Mutating a minibinder against a Lactococcus dithiol-disulfide isomerase

The target was a dithiol-disulfide isomerase from Lactococcus, or possibly one domain of it, and the binder was a 94-residue miniprotein. All structures and binding effects described here were computed, and none was measured.

Target sequence: MTYEIQHYFTLFNDDFDFNQLETATYDWFLNPLITPTAVRNTRDAYHLTKDVTTYNAVFDRLERVTLDFLTVNFAGRKAGRAFLSALQTLMTGKTPLDYNNQVLRQILHQIDFDVADLIRNHQFARASLIRSQHNFHADKLTILPSSLIYDITRNDAVLINYLTQNQVTDYLHHQTAQEQLQVITQH

Starting binder sequence: MSDLLRFSLKVKRISEDDFSLDITEEIKKMVKKILSQELEEPDEEFISDEVLESYAEEWMDEVADVIKDDAPNLGDGETIEVELKNGRIYIKEK

In silico complex, binder last:
Amino acid sequence: MTYEIQHYFTLFNDDFDFNQLETATYDWFLNPLITPTAVRNTRDAYHLTKDVTTYNAVFDRLERVTLDFLTVNFAGRKAGRAFLSALQTLMTGKTPLDYNNQVLRQILHQIDFDVADLIRNHQFARASLIRSQHNFHADKLTILPSSLIYDITRNDAVLINYLTQNQVTDYLHHQTAQEQLQVITQH
Amino acid sequence: MSDLLRFSLKVKRISEDDFSLDITEEIKKMVKKILSQELEEPDEEFISDEVLESYAEEWMDEVADVIKDDAPNLGDGETIEVELKNGRIYIKEK
């Protein structure tokens, strides 16, 4: 059975461990997006000043890191996941306002990502972001993070809102175990 | 091209912590412009009214929250200028 997971999230405000995604078993698509609510929630989660100047500064950093991720992810989803994992490590104990070109260069070095590919793919990142944001609204999603899980074999879909990573993985493991149990009982 | 929306609002307070805000059509115009400009092959089916309403609801909620945070003393009937530029919110009193 093949499952496709469309995961919608906001960088810096999602506690998924992107190193621990079960990518050999499930097909994960990571769709970052920026909404006004997500910017406010990120500002508040990091205990930053509650004013519009700080809101705009957080928006700027979310936009930058999101476009950088999408640029890397266009070269390959494995590279994209490596970017997110390196970002999580390097930004431990920091706020979104600490993201800058120095952090980006450290990430690209750690994941052995060619700067020429970054420059080449940058032109596609904004369109990808806009499409993810449109798809979020078109699917009538309202809450971040959210995962839309497609069962490709059954042509069926399940929406899981208010995600911890455990909720998504527990669902997938229960579906897989039920399928394996059915196979075992068929002699 | 600038993705700038500037509009003046006359505040109508509902309560001490709440007020009426209706910039739905201004936001829909902004979103439609962004989608048309940023997608290489824009499809009018992606710019449905249902999608525009979803964007507008979220942006109105945030603009209202920003006004509460940054212009808390704005009295009933006072005018505030709001600017939306590339997802950023700017407020100028009077």

The site was mostly helical. One part included the target's P36, R40, R43, V52, Y55, F59, D60 and E63, and faced the binder's second helix and fourth strand. The other included the target's I130, Q133, H134, H137 and K140, and faced the binder's first helix, the following loop and the start of the second helix. Each variant was compared with the parent sequence, meaning the best design up to that point.

The first variant carried D70K in the binder's second helix. The aspartate had rested against the target's D51 and V52 and hydrogen bonded to the V52 backbone. Predicted affinity decreased, and the mutation was dropped. The complex could not be modelled reliably, but a long, positive side chain may fit poorly so close to the target's backbone and its basic residues.

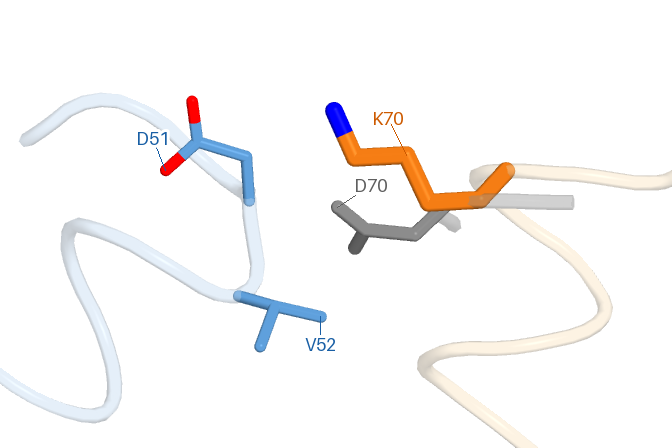
D70K beside the target's D51 and V52, with the old side chain in gray, the new one in orange and target residues in blue. These views use one predicted model apiece and draw its polar contacts as dashes; the text counts only contacts that most of the models share.

Y55L replaced a tyrosine in the same helix that lay against the target's H137 and hydrogen bonded to the backbone of H134. This variant ranked far worse and was discarded. With no dependable structure, the reason is an inference: leucine lacks both the broad ring and the hydrogen-bonding group that suit a surface of histidines.

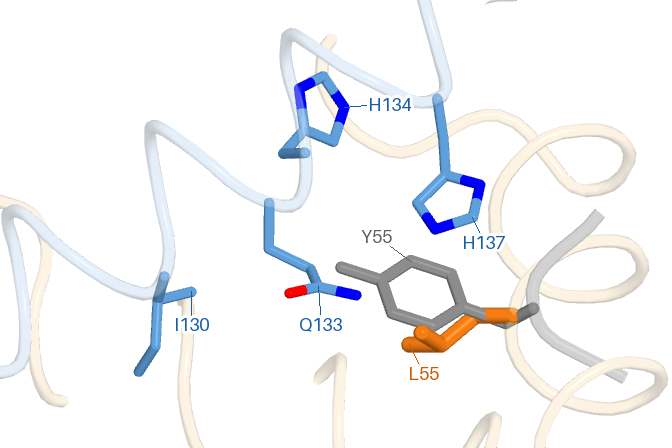
Y55L with the target's I130, Q133, H134 and H137.

W59V, one turn further along, changed the binder tryptophan that covered the target's P36. Predicted affinity fell sharply, so the tryptophan stayed. The binder's placement became uncertain. Proline rings stack well against aromatic faces, and valine was probably too short to supply a comparable surface.

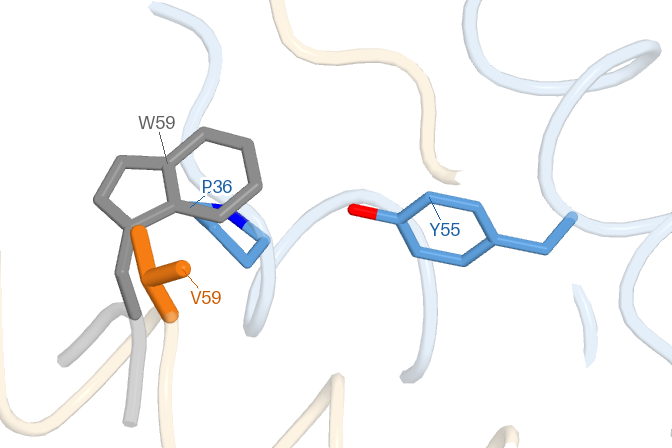
W59V near the target's P36 and Y55.

F46E, D65E and D70L came together. The binder's loop residue F46 had touched the target's H134 and bonded to it through the backbone, D65 had formed a salt bridge and a backbone hydrogen bond with R40, and D70 had sat against D51 and V52. The combination ranked worse and was set aside. No trustworthy pose emerged, and the loss could not be assigned to one mutation, although position 70 had again been given a bulkier side chain.

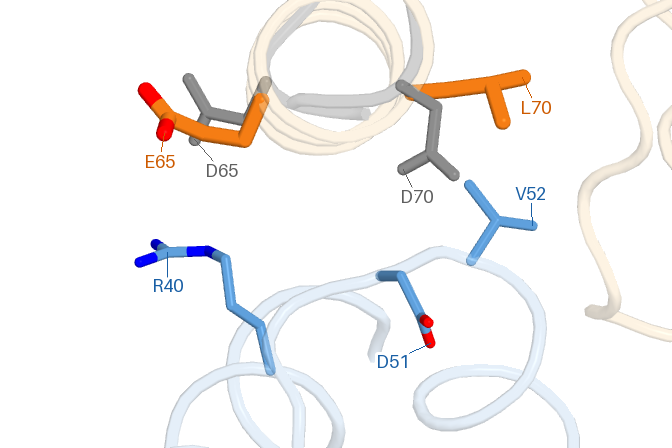
D70L and D65E with the target's R40, D51 and V52.

Y55W returned to the binder tyrosine that met the target's H134 and H137. Predicted affinity increased, and this variant became the parent sequence. The tryptophan lay across Q133, H134 and H137, without the tyrosine's bond to the H134 backbone. Nearby, the binder's L39 reached H134 while F46 stopped packing there. Taken with the leucine result, this suggests that a broad aromatic surface mattered more than that particular hydrogen bond.

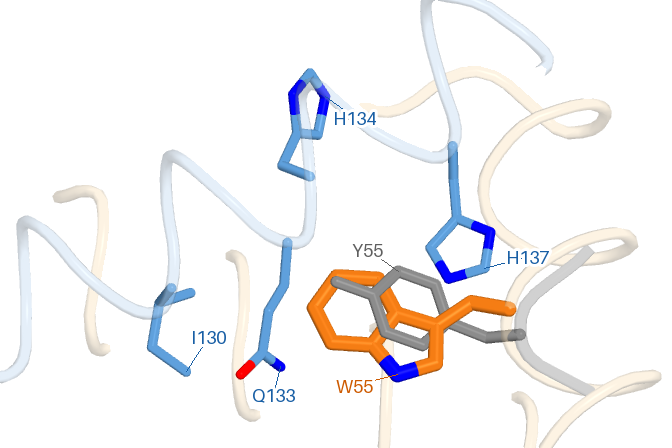
Y55W with the target's I130, Q133, H134 and H137.

E38I altered a glutamate in the binder's first helix that leaned on the target's I130. Predicted affinity was essentially unchanged, and the mutation was not kept. Isoleucine touched R126 and A127 as well as I130, but the binder's L39 lost H134. The gain and loss may have cancelled, a reminder that extra hydrophobic contact need not improve a design.

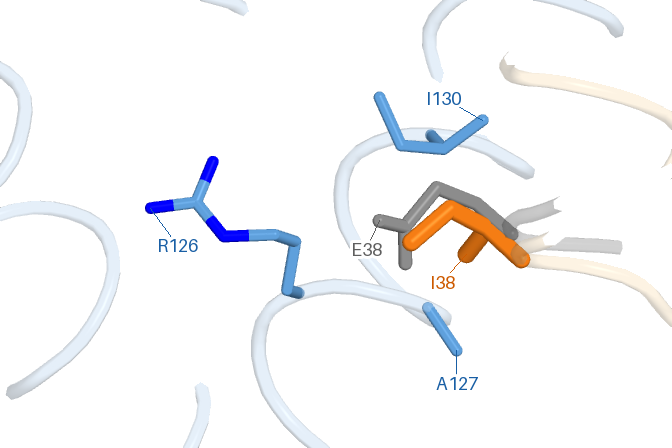
E38I beside the target's R126, A127 and I130.

The next variant combined L35P, E38D and E50Y. In the parent sequence, L35 touched the target's H134, E38 touched I130, and E50 formed a salt bridge with K140. It ranked far worse and was rejected. The binder shifted, none of the new residues held a steady contact, and L39 and V51 lost target contacts too. Proline inside the first helix is a plausible cause because it interrupts backbone hydrogen bonding, but the shortened acid and the lost salt bridge could also have contributed.

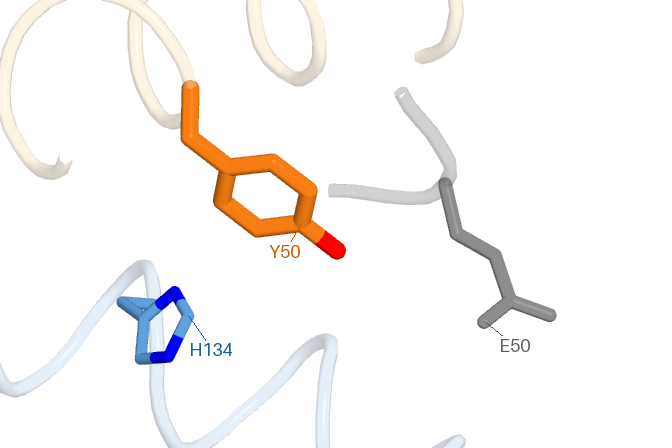
E50Y and the target's H134, with the old binder laid onto the new pose.

W59I, D69E and G87Y were made together. The binder's W59 had covered the target's P36, D69 had paired with R40 and R43, and the loop residue G87 had only grazed Y55 and F59. Predicted affinity decreased, leaving the parent sequence in place. E69 kept the salt bridges but came near the target's negative D44. Y87 packed against P36 and F59 and made a backbone hydrogen bond to the target's Y55, whereas I59 made no lasting contact. As with valine, losing the ring at position 59 was a likely cost, though it was not isolated here.

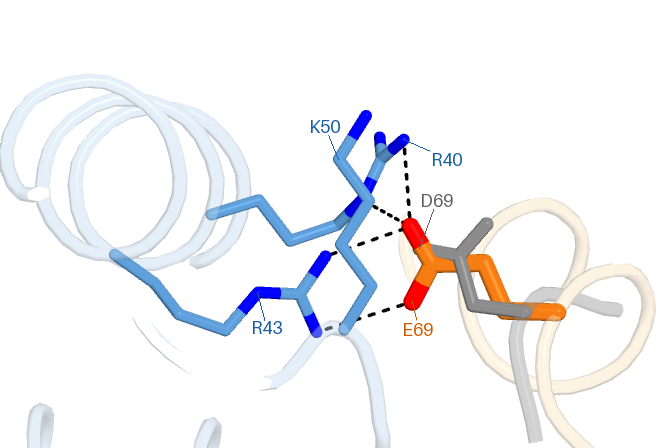
D69E with the target's R40, R43 and K50.

D43L changed a binder loop residue that had no stable contact with the target. The variant ranked about level with the parent sequence and was not carried forward. Leucine made no steady contact either, and although some contacts elsewhere came and went, this position seemed to matter little.

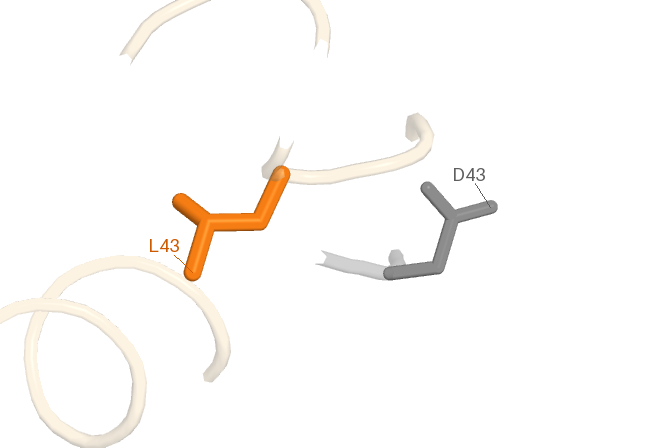
D43L, with the old binder laid onto the new pose and no target residue close enough to be drawn.

M1F, S54T and R88E followed. The binder's M1 had no regular partner, and S54 hydrogen bonded to the target's H137. R88, on the fourth strand, lay along N56, F59 and D60 and formed salt bridges with D60 and E63. Predicted affinity dropped steeply, and the set was discarded. No reliable complex was obtained. Putting a negative charge opposite the target's acids is the likeliest explanation, although the other mutations were not tested separately.

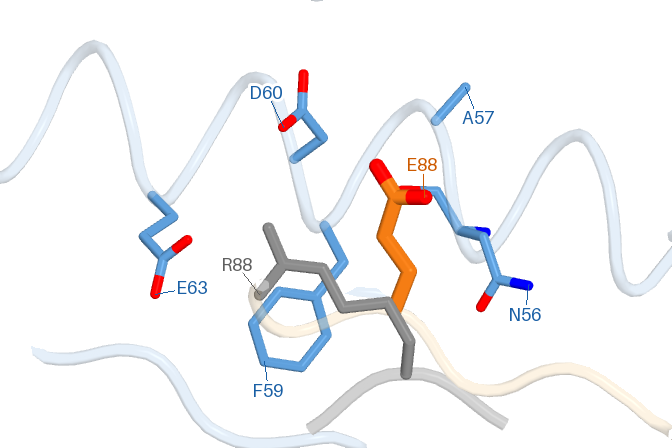
R88E facing the target's N56, F59, D60 and E63.

Another variant carried E58K, D65N and R88L. The binder's E58 had hydrogen bonded to the target's T35, T37 and H137, D65 had paired with R40, and R88 with D60 and E63. This one ranked far worse and was also dropped. Its pose was uncertain, and with one charge reversed and two removed, several causes were possible. Leucine at position 88 could not pair with the acids, consistent with a need for positive charge there.

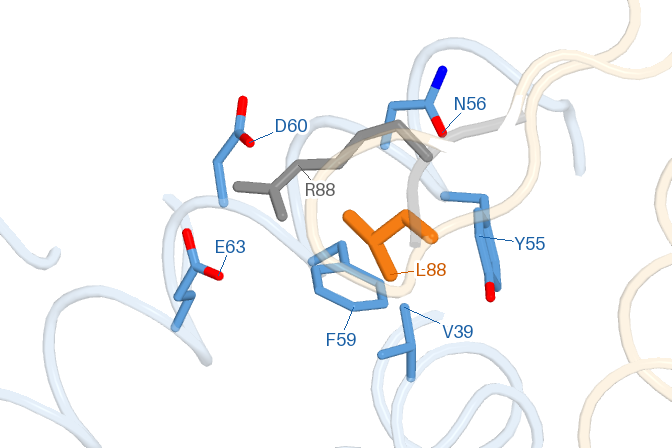
R88L near the target's N56, F59, D60 and E63, with the variant laid onto the earlier design's pose.

L39Y, S48E and E58Q were introduced next. The binder's L39 had packed against the target's I130, R131 and H134, S48 had lacked a steady partner, and E58 had bonded to T35, T37 and H137. Predicted affinity rose, and all three mutations entered the parent sequence. Y39 rested on I130 and H134, E48 had no persistent contact, and Q58 touched H137 without the earlier hydrogen bonds. The binder's V63 and V66 gained contact with P36, and E62 bonded to the T37 backbone while losing its salt bridge to R40. Closer seating of the second helix around P36 may explain the gain, but no single mutation can take the credit.

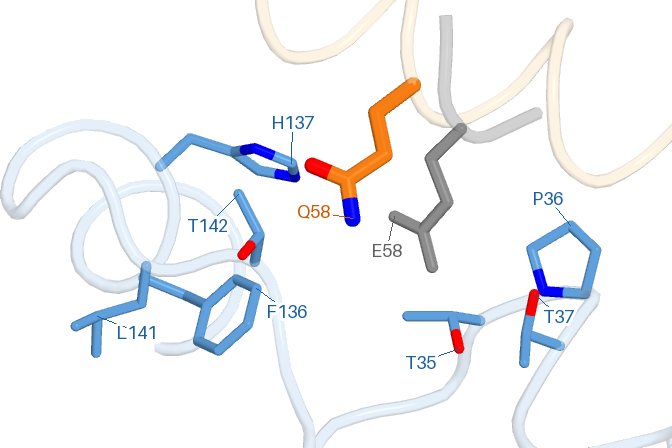
E58Q with the target's T35, P36, T37 and H137.

E40Y, V66M and D70W were then combined. The binder's E40 had no steady contact, V66 nestled among the target's P36, R40 and Y55, and D70 paired with R43 while touching D51 and V52. Predicted affinity fell a long way, and none was retained. The model gave no clear placement. Larger side chains at positions 66 and 70 may have crowded a closely fitting stretch of helix.

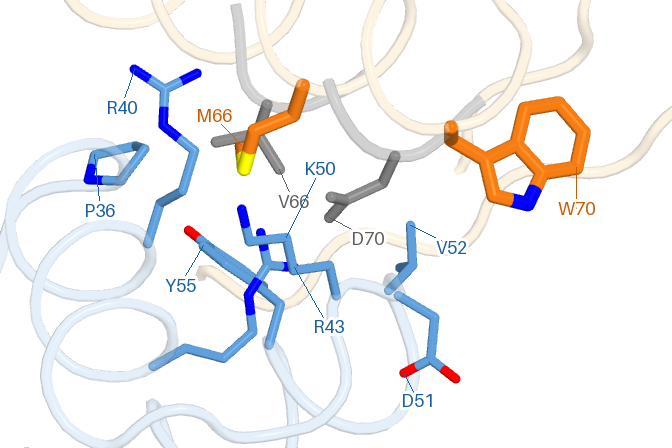
V66M and D70W among the target's P36, R40, R43, D51, V52 and Y55.

E44G, D65G and D70A each shortened an acidic binder residue. E44 had no lasting contact, D65 by now only brushed the target's R40, and D70 still met R43, D51 and V52. The variant ranked better and became the parent sequence. G44 stayed free of steady contacts, the backbone of G65 hydrogen bonded to R40, and A70 touched D51 and formed a backbone-to-backbone hydrogen bond with K50. Farther away, the binder's Y39 gained a hydrogen bond to Q133. Small side chains may have let the backbone approach more closely, which would fit the losses seen whenever position 70 was enlarged, though these mutations were not separated.

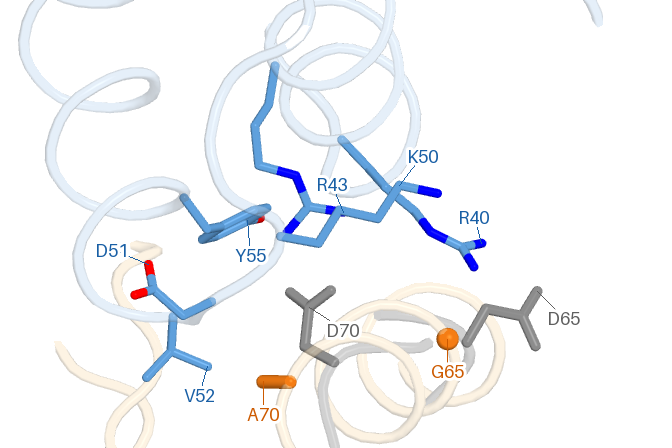
D70A and D65G with the target's R40, R43, K50, D51 and V52.

W59F, D69E and I91T made up another variant. The binder's W59 sat on the target's P36, D69 paired with R40 and R43 close to D44, and I91 only skimmed V52. Predicted affinity held about steady, so the parent sequence was kept. F59 still covered P36, E69 preserved the salt bridges and remained near D44, and T91 made no steady contact. Unlike valine and isoleucine, phenylalanine seemed an adequate substitute, presumably because it kept an aromatic face.

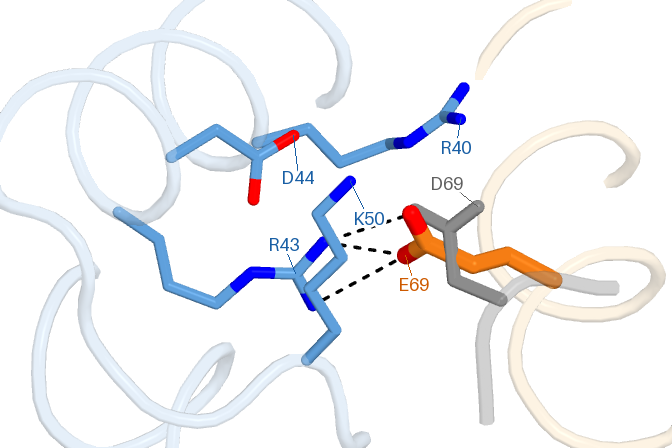
D69E with the target's R40, R43, D44 and K50.

The best design overall carried L39Y, E44G, S48E, Y55W, E58Q, D65G and D70A. It ranked far better than the starting binder, and its interface was predicted with confidence. In that model, the binder's E48 also formed a salt bridge with the target's K140, and W55 hydrogen bonded to H137.

Final binder sequence: MSDLLRFSLKVKRISEDDFSLDITEEIKKMVKKILSQEYEEPDGEFIEDEVLESWAEQWMDEVAGVIKDAAPNLGDGETIEVELKNGRIYIKEK

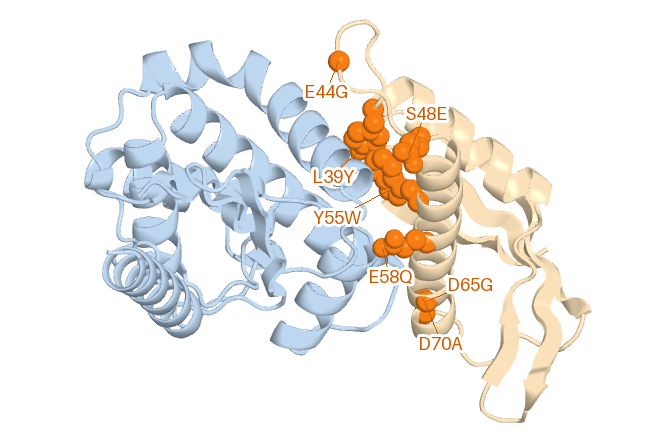
The whole final complex, with the target in pale blue, the binder in pale orange and side chains that differ from the start as orange spheres.

For this target, the predictions favored a large aromatic residue at binder position 55 against the target's H137, with tryptophan the best tried, and an aromatic ring at position 59 over P36. With less certainty, because the evidence came from combined mutations, they favored tyrosine at 39 beside I130 and Q133, arginine at 88 opposite D60 and E63, and small residues at 65 and 70. Every variant kept an acid at 69 for R40 and R43, so the need for it went untested. The predictions argued against aliphatic replacements at 55 or 59 and long or bulky side chains at 70, and more tentatively against enlarging V66, removing the positive charge at 88 or placing proline in the first helix.